Biochemist: A phenylalanine sits among the helical leucines of this site on a bacterial HigA family addiction module antidote protein. The target sequence is MNLLDYLNWLDANREAFPVKRATKPIPKHPGRVLREEFIDKLGMSQSDLARKLDCRFAKINEILNEKRAITPEFAIQLEALLGLPAETWVSLQAEYDLWRARQRAAG

The starting nanobody, numbered sequentially along its chain, is QVQLQESGGGLVQAGGSLRLSCAASGGNFEVYDMGWFRQAPGKEREFVAASRRSDGRTYYADSVRGRFTISRDNAKNTVYLEMNSLKPEDTAVYYCAALIIIFLSGDWGLRREFWGQGTQVTVSS

Structure prediction before any mutation:
Amino acid sequence: MNLLDYLNWLDANREAFPVKRATKPIPKHPGRVLREEFIDKLGMSQSDLARKLDCRFAKINEILNEKRAITPEFAIQLEALLGLPAETWVSLQAEYDLWRARQRAAG
Amino acid sequence: QVQLQESGGGLVQAGGSLRLSCAASGGNFEVYDMGWFRQAPGKEREFVAASRRSDGRTYYADSVRGRFTISRDNAKNTVYLEMNSLKPEDTAVYYCAALIIIFLSGDWGLRREFWGQGTQVTVSS
């Protein structure tokens, strides 16, 4: 079994959210990614996250409810806490912001 | 970001045992699937064992099932591979990997992989 076969086997044996190779439709807000893929899976409360990041609860609540952007400074904090590179968080936010801007222009 | 360092490799006689360690730093270890892979000279890197991020459920290649045990110590950010009843065919460089799949929209996601440098295991007859 090579690496690609293992990654596909792992996806087929994961229960929650199988990954599919598809076109990239509507980008998720990175706060939703943070909530669904990290915070919920760790069983961490919003209060716990606020303490770990030395942030006000309101900031954390707004990010996780998709009301506040993830800034580069916050992305660096997430990298230190979670290990996912800050560049990934920034890219997710930029993709979401661009999609939102295009929706406003169309509408 | 996640950084991984393997240790515990070496030379052992057939039938013997070794325990490999993989120390993780640079993040919260619990959010990653952790796996061991191996590569013998002239062969493709192959799956050995994995521990799932959500509940720690373990998975093994058929060739090692019943002989190898993967475990985690989240307090130490360390993953272990206990290898028993070793055979010359187990000779390889063993790699630790941390893997995460991020769901971005319904049916597609992003994969991230972090790899250690590898540790040599040699099983003599």
């Amino acid at each position: 079994m090579n690496l690609l076969d293992y990654l596909n086997w792992l996806d087929a044996n994961r229960e929650a959210f199988p990954v599919k190779r598809a076109t990239k439709p509507i980008p998720k807000h990175p706060g939703r990614v943070l909530r669904e893929e990290f915070i919920d899976k760790l069983g961490m409360s919003q209060s716990d996250l606020a303490r770990k990041l030395d942030c006000r609860f309101a900031k954390i609540n707004e990010i996780l409810n998709e009301k506040r952007a993830i800034t580069p400074e916050f992305a660096i904090q997430l990298e230190a806490l979670l290990g996912l590179p800050a560049e990934t968080w920034v890219s997710l936010q930029a993709e979401y912001d661009l999609w939102r801007a295009r929706q406003r222009a169309a509408g | 970001q996640v950084q991984l360092q393997e240790s515990g490799g070496g030379l052992v006689q057939a039938g013997g045992s070794l325990r490999l360690s993989c120390a993780a730093s640079g993040g919260n270890f619990e959010v990653y699937d952790m796996g061991w892979f191996r590569q013998a000279p002239g062969k493709e890197r192959e799956f050995v064992a994995a521990s799932r991020r959500s509940d720690g459920r373990t998975y093994y290649a058929d060739s090692v099932r019943g002989r190898f045990t993967i475990s985690r110590d989240n307090a130490k950010n360390t993953v272990y591979l206990e290898m028993n009843s070793l055979k010359p065919e187990d000779t390889a460089v063993y790699y630790c990997a941390a893997l995460i799949i991020i769901f971005l929209s319904g049916d597609w996601g992003l994969r991230r992989e972090f790899w250690g440098q590898g540790t040599q295991v040699t099983v003599s007859s």

How do they meet?

Structural biologist: Every structure and binding outcome here is a computed prediction, never a measurement. That phenylalanine, the target's Phe38, touches the nanobody's Val31 in CDR1 and Ile100 and Ile102 in CDR3. CDR2 meets the target's Glu37 and Lys41, while the framework covers its N-terminal helix.

Biochemist: What happens with V31G, L104V and S105T in the nanobody?

Structural biologist: That is a predicted loss. Val31 originally packs against the target's Phe38 and Leu42, while Leu104 and Ser105 hydrogen-bond to its backbone at Lys28 and Ile26. Glycine removes a greasy side chain and the others add branching near the backbone, but the mutant has no reliable pose to show which matters.

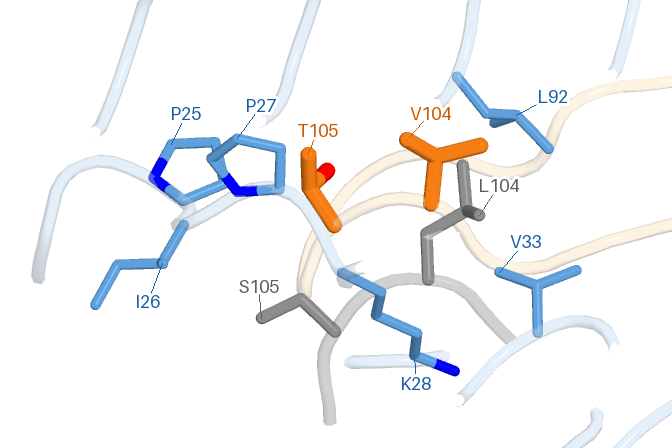
L104V and S105T near the target's Ile26, Lys28 and Leu92, with old side chains gray, new ones orange and target residues blue. In every panel, a dashed line is a polar contact in that particular model; only those that persist from model to model count as bonds in the text.

Biochemist: And R53Y, L104P and D107S?

Structural biologist: They bring a predicted gain, making this the best design so far. In CDR2, Tyr53 gives up arginine's salt bridge to the target's Glu37 but hydrogen-bonds to its Lys41 backbone, possibly helping by removing a positive charge beside that lysine. Pro104 keeps leucine's contacts with the target's Lys28 and Leu92 and may stiffen CDR3. Ser107 stays peripheral. The pose also shifts, so credit is hard to assign.

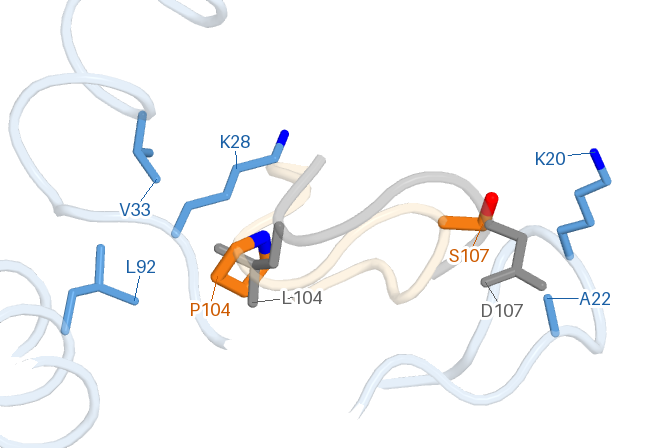
L104P and D107S with the target's Lys20, Lys28 and Leu92.

Biochemist: Building on that, what about G26L, I102T and F114M?

Structural biologist: The predicted loss is large, and the placement becomes uncertain. Gly26 is marginal beforehand, but Ile102 lies against the target's Glu37 and Phe38, and Phe114 against its Pro85. Smaller, polar threonine may suit that surface poorly.

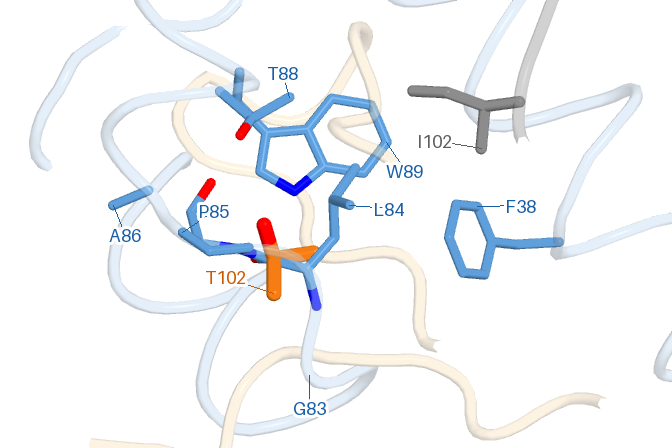
I102T, overlaid on the earlier pose, near the target's Phe38 and Leu84.

Biochemist: Suppose we take Y53R, I102V and S107D.

Structural biologist: Again a large predicted loss, with no dependable model. The substitutions at 53 and 107 restore starting residues, giving up tyrosine's bond to the target's Lys41. The novelty is valine, so even trimming Ile102 beside the target's Phe38 may be costly.

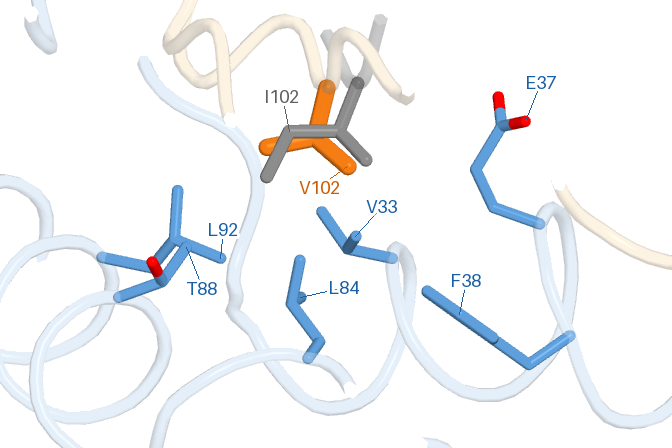
I102V with the target's Val33, Glu37 and Phe38.

Biochemist: How do F103L, G106N and L110S fare in CDR3?

Structural biologist: They produce a large predicted loss. Phe103 uses its backbone to bond with the target's Lys28 and Glu37, while Gly106 and Leu110 only graze the surface. Leucine could offer the same backbone groups, so loop shape may be the issue, though the mutant's position is unresolved.

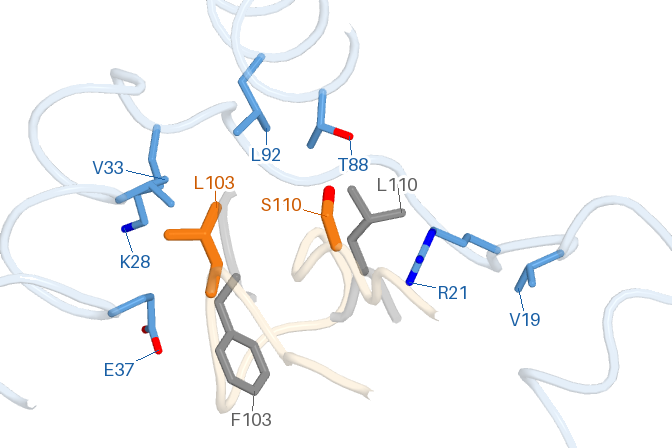
F103L and L110S near the target's Lys28, Glu37 and Thr88.

Biochemist: What of N28D, F103Y and S105D?

Structural biologist: Predicted binding suffers a large loss, and no clear pose emerges. The nanobody's Asn28, Phe103 and Ser105 all make bonds involving backbone atoms, with partners including the target's Leu81, Lys28 and Ile26 respectively. Aspartates could be unwelcome near backbone carbonyls.

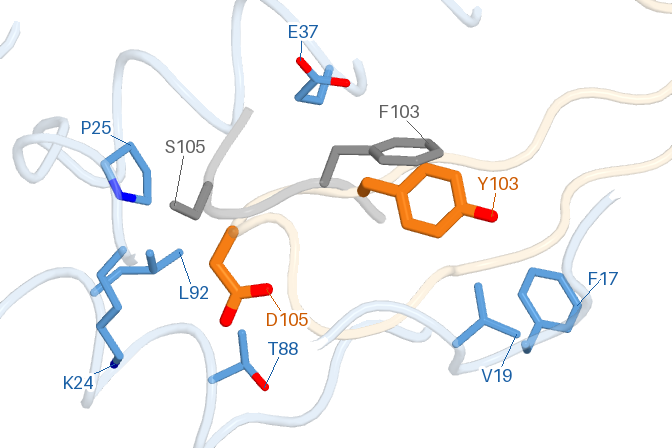
F103Y and S105D near the target's Phe17, Pro25 and Glu37.

Biochemist: Next, L99F, G109A and R111D.

Structural biologist: A large predicted loss follows. Leu99 rests on the target's Leu10, Gly109 skims its Phe17, and Arg111 bonds to its Asn13 backbone and lies along Arg14 and Phe17. Short, acidic aspartate is unlikely to replace arginine's reach, but the new arrangement is too uncertain to tell.

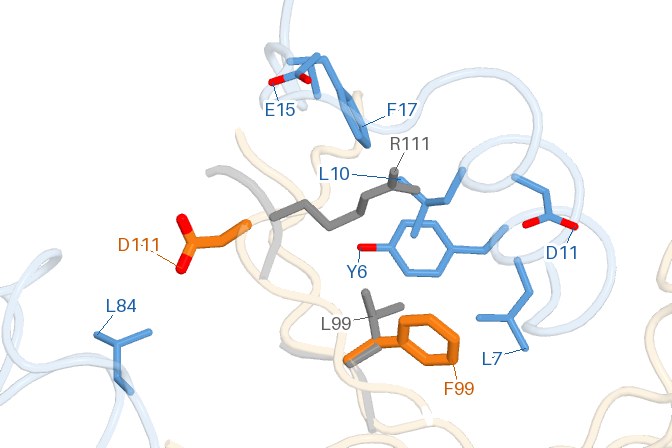
R111D and L99F, overlaid on the earlier pose, near the target's Leu10, Asp11 and Phe17.

Biochemist: And N28F, Y32N and L99R?

Structural biologist: This mutant shows a predicted loss and cannot be placed reliably. In CDR1, Tyr32 reaches the target's backbone at Leu82 and Leu84, which asparagine is probably too short to do. Phe28 adds bulk by the target's Leu81, and Arg99 puts charge where leucine meets its Leu10.

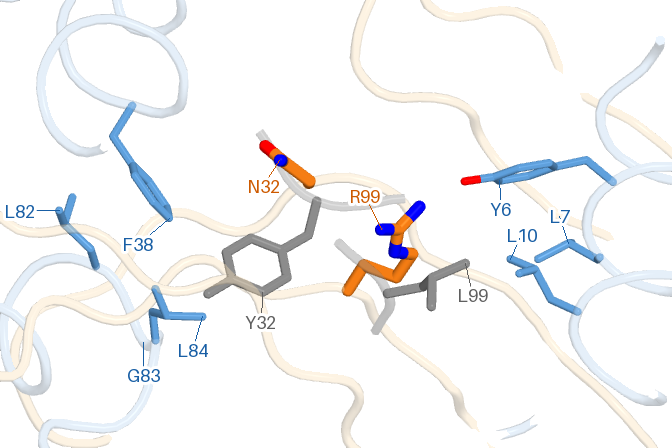
L99R and Y32N, overlaid on the earlier pose, near the target's Leu10, Leu82 and Leu84.

Biochemist: What do G26R, G106D and W108Y do?

Structural biologist: They give a large predicted gain, and this becomes the best design so far. All sit at the rim: Arg26 near the target's Glu79, Asp106 near its Lys28 and Arg32, and Tyr108 brushing its Phe17. Complementary charges may help, although these contacts are faint. Elsewhere, the nanobody's Gly27 gains a backbone bond to the target's Ala80, Phe47 meets the target's Tyr6, and Ile102 reaches its Val33.

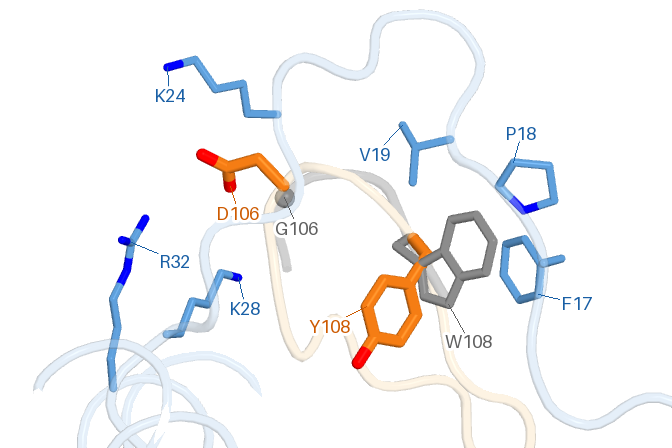
W108Y and G106D with the target's Phe17, Lys28 and Arg32.

Biochemist: From there, how about Y53D, S107W and R112F?

Structural biologist: The result is a predicted loss. Asp53 abandons tyrosine's packing on the target's Lys41. Phe112 still covers the target's Leu84 and Pro85 but cannot hydrogen-bond to Thr88 as arginine does. Trp107 settles on the target's Pro25, apparently without compensating, and Ile102 slips from its Val33.

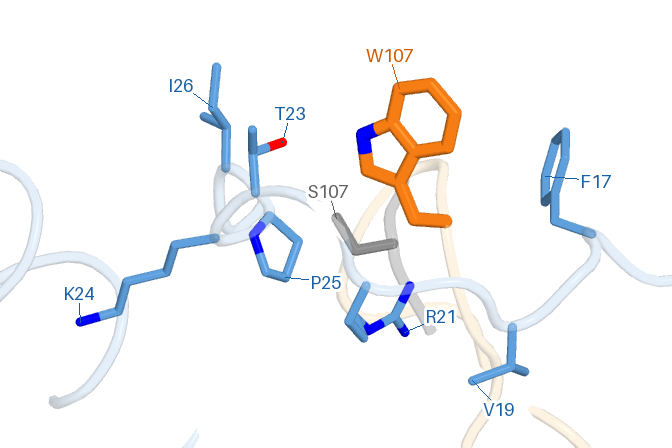
S107W with the target's Val19, Lys24 and Pro25.

Biochemist: Then G27V, I101L and I102Q?

Structural biologist: Those bring a large predicted loss and an unsettled pose. Valine may strain the backbone where Gly27 bonds to the target's Ala80. Ile101 makes little contact, but glutamine puts a polar amide where Ile102 meets the target's greasy Val33 and Phe38.

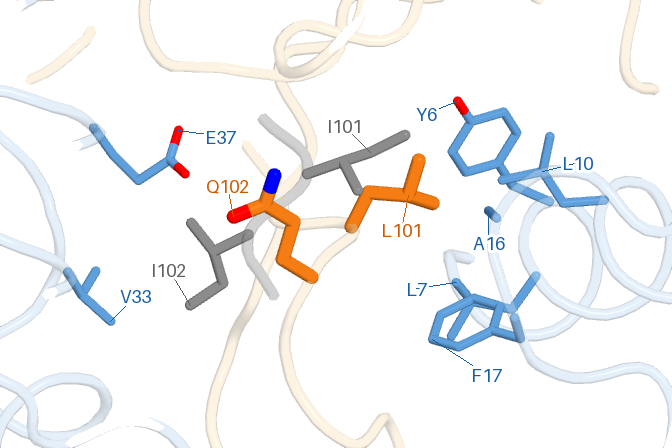
I102Q and I101L near the target's Phe17, Val33 and Glu37.

Biochemist: What comes of Y59E, F103I and S107T?

Structural biologist: A predicted loss, despite some added framework contacts. Position 59 in CDR2 moves from the target's Met1 to Trp9, and Thr107 stays marginal. Ile103 keeps the backbone bond to the target's Lys28 but loses phenylalanine's packing on its Phe17, which may contribute.

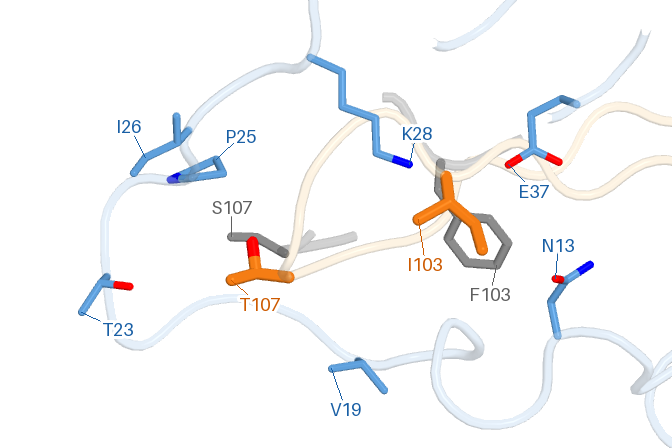
F103I and S107T near the target's Val19, Pro25 and Lys28.

Biochemist: Consider S105I, D106N and L110I.

Structural biologist: The prediction is a large loss. Ile105 gains packing on the target's Pro25 and Ile110 remains peripheral, while Asn106 removes the negative charge near the target's Lys28 and Arg32. Ile102 again leaves the target's Val33, so the loop may sit less well.

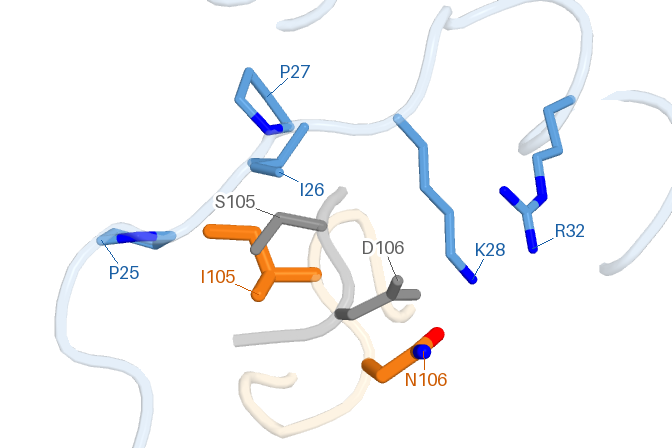
S105I and D106N with the target's Pro25, Lys28 and Arg32.

Biochemist: And I102K, D106R and Y108W?

Structural biologist: Another large predicted loss, without a trustworthy pose. Lys102 brings charge to the target's Val33 and Phe38, and Arg106 could repel its Lys28 and Arg32. Trp108 simply restores the starting residue at the rim.

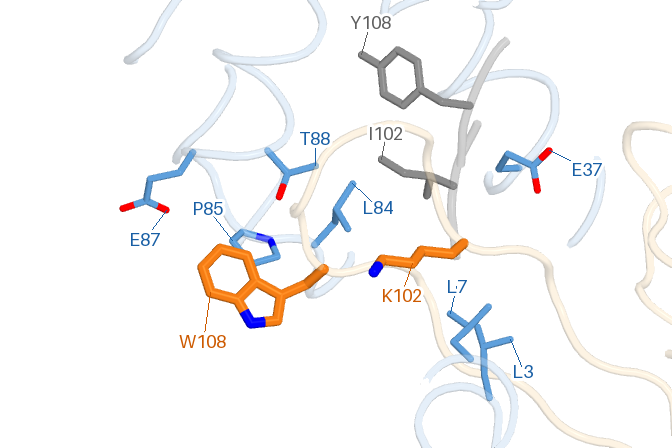
I102K and Y108W near the target's Glu37, Leu84 and Thr88.

Biochemist: Where do D106Y, G109A and R112E lead?

Structural biologist: To a large predicted loss. Yet Tyr106 packs on the target's Lys28 and bonds to Arg32, and Glu112 keeps the bond to its Thr88, while Ala109 hardly touches. Position 112 loses the target's Pro85 and Ile102 loses its Val33, but the contacts scarcely explain so big a drop.

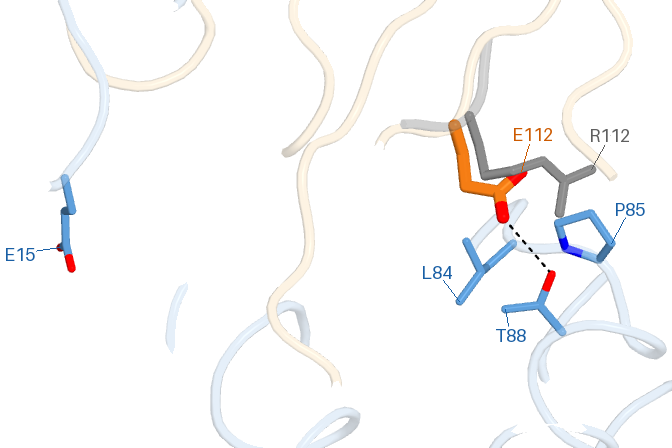
R112E with the target's Leu84, Pro85 and Thr88.

Biochemist: What about L99N and Y108E?

Structural biologist: The pair yields a predicted gain and is carried forward as the best design so far. Asn99 gives up leucine's packing on the target's Trp9 and finds no stable partner. Glu108 rests on the target's Pro25, whereas tyrosine only brushes its Phe17. Asp106 now forms a salt bridge with the target's Arg32. Added negative charge may suit this lysine-rich target loop, though neither substitution is isolated.

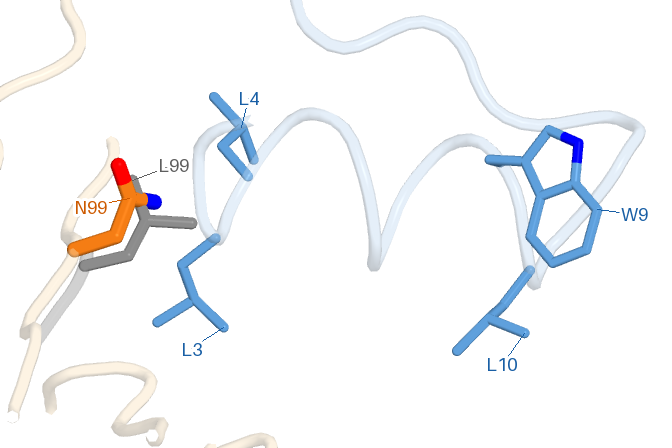
L99N with the target's Leu3, Trp9 and Leu10.

Biochemist: On that background, N28T, S105D and L110Y?

Structural biologist: They incur a large predicted loss. Thr28 still bonds to the target's Leu81 and adds packing on its Leu42, Asp105 meets its Pro25, and Tyr110 has no lasting contact. However, the nanobody's Tyr32, Pro104 and Glu108 lose their packing on the target's Phe38, Leu92 and Pro25 respectively, suggesting a wider disturbance.

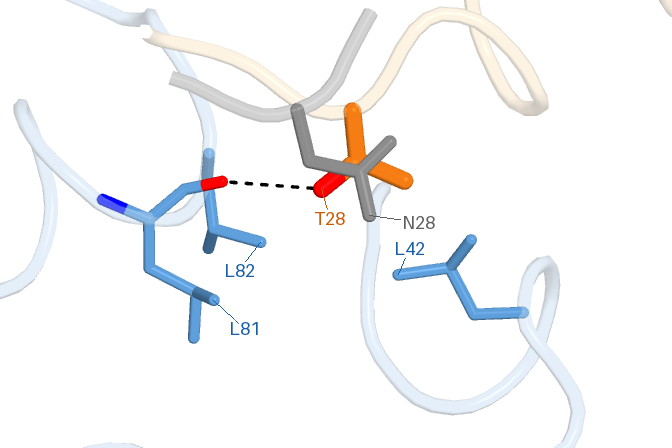
N28T with the target's Leu42, Leu81 and Leu82.

Biochemist: How do S105G, D106Y and L110F compare?

Structural biologist: Here too the predicted loss is large. Tyr106 forfeits the salt bridge to the target's Arg32, and Glu108 comes off its Pro25. Gly105 barely reaches the target and may loosen the loop. Phe110's new packing on the target's Thr88 seems insufficient to compensate.

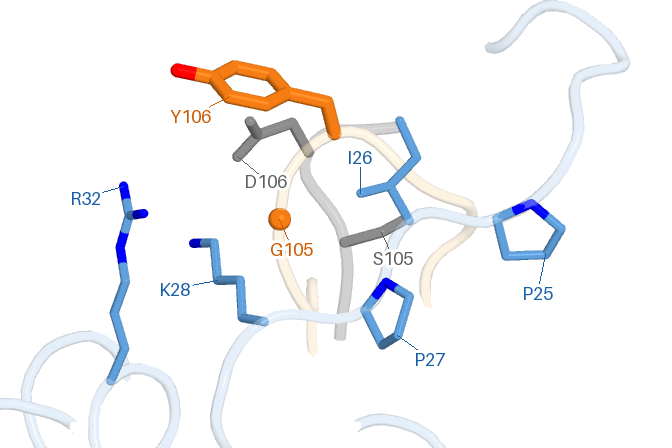
D106Y and S105G with the target's Pro25, Lys28 and Arg32.

Biochemist: And F29K, S105H and G109S?

Structural biologist: A large predicted loss, with the pose left in doubt. Phe29, Ser105 and Gly109 only skim the target, near its Gly83, Pro25 and Phe17 respectively, so contacts explain little. These residues may instead support the nanobody's loop shapes.

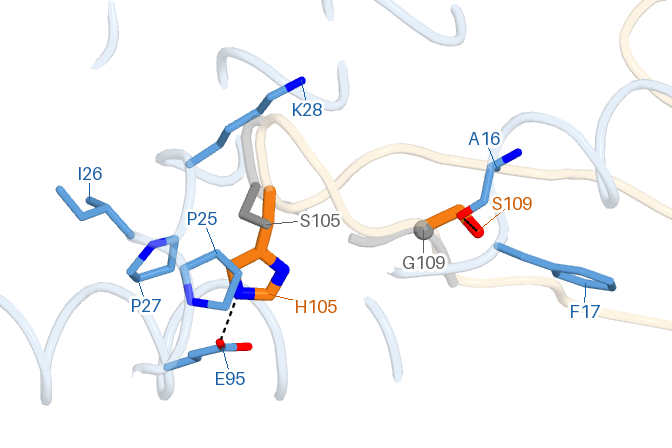
S105H and G109S near the target's Phe17, Pro25 and Lys28.

Biochemist: Which design comes out best overall?

Structural biologist: The mutant that adds L99N and Y108E, a large predicted gain over the start with a confidently modelled interface. Relative to the start, it carries G26R, R53Y, L99N, L104P, G106D, D107S and W108E. Its sequence is QVQLQESGGGLVQAGGSLRLSCAASRGNFEVYDMGWFRQAPGKEREFVAASRYSDGRTYYADSVRGRFTISRDNAKNTVYLEMNSLKPEDTAVYYCAANIIIFPSDSEGLRREFWGQGTQVTVSS

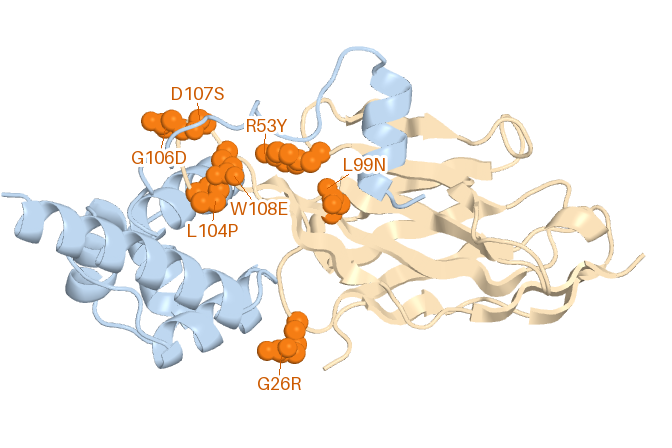
The final complex, with the target pale blue, the nanobody pale orange and side chains that differ from the start as orange spheres.

Biochemist: So what does this target want from a binder?

Structural biologist: The predictions favor hydrophobic cover for the target's Phe38, supplied by the nanobody's Val31, Tyr32, Ile100 and Ile102, with Ile102 also reaching the target's Val33 and Leu84. Backbone bonds frame this patch: the nanobody's Gly27, Asn28 and Tyr32 engage the target's Ala80 to Leu84 stretch, and Phe103 and Pro104 hold its Lys28. Further out, they favor Tyr53 against the target's Lys41, acidic Asp106 by its Arg32, Glu108 on its Pro25, and Arg112 bonding to its Thr88.

They disfavor shrinking Ile102 or making it polar, removing the charge from Asp106, and replacing Ser105, Gly109 or Leu110 despite their light contact. Because the substitutions come in groups, these are patterns rather than individual effects. Extra packing at the rim is a poor predicted trade when the central contacts or the salt bridge slip.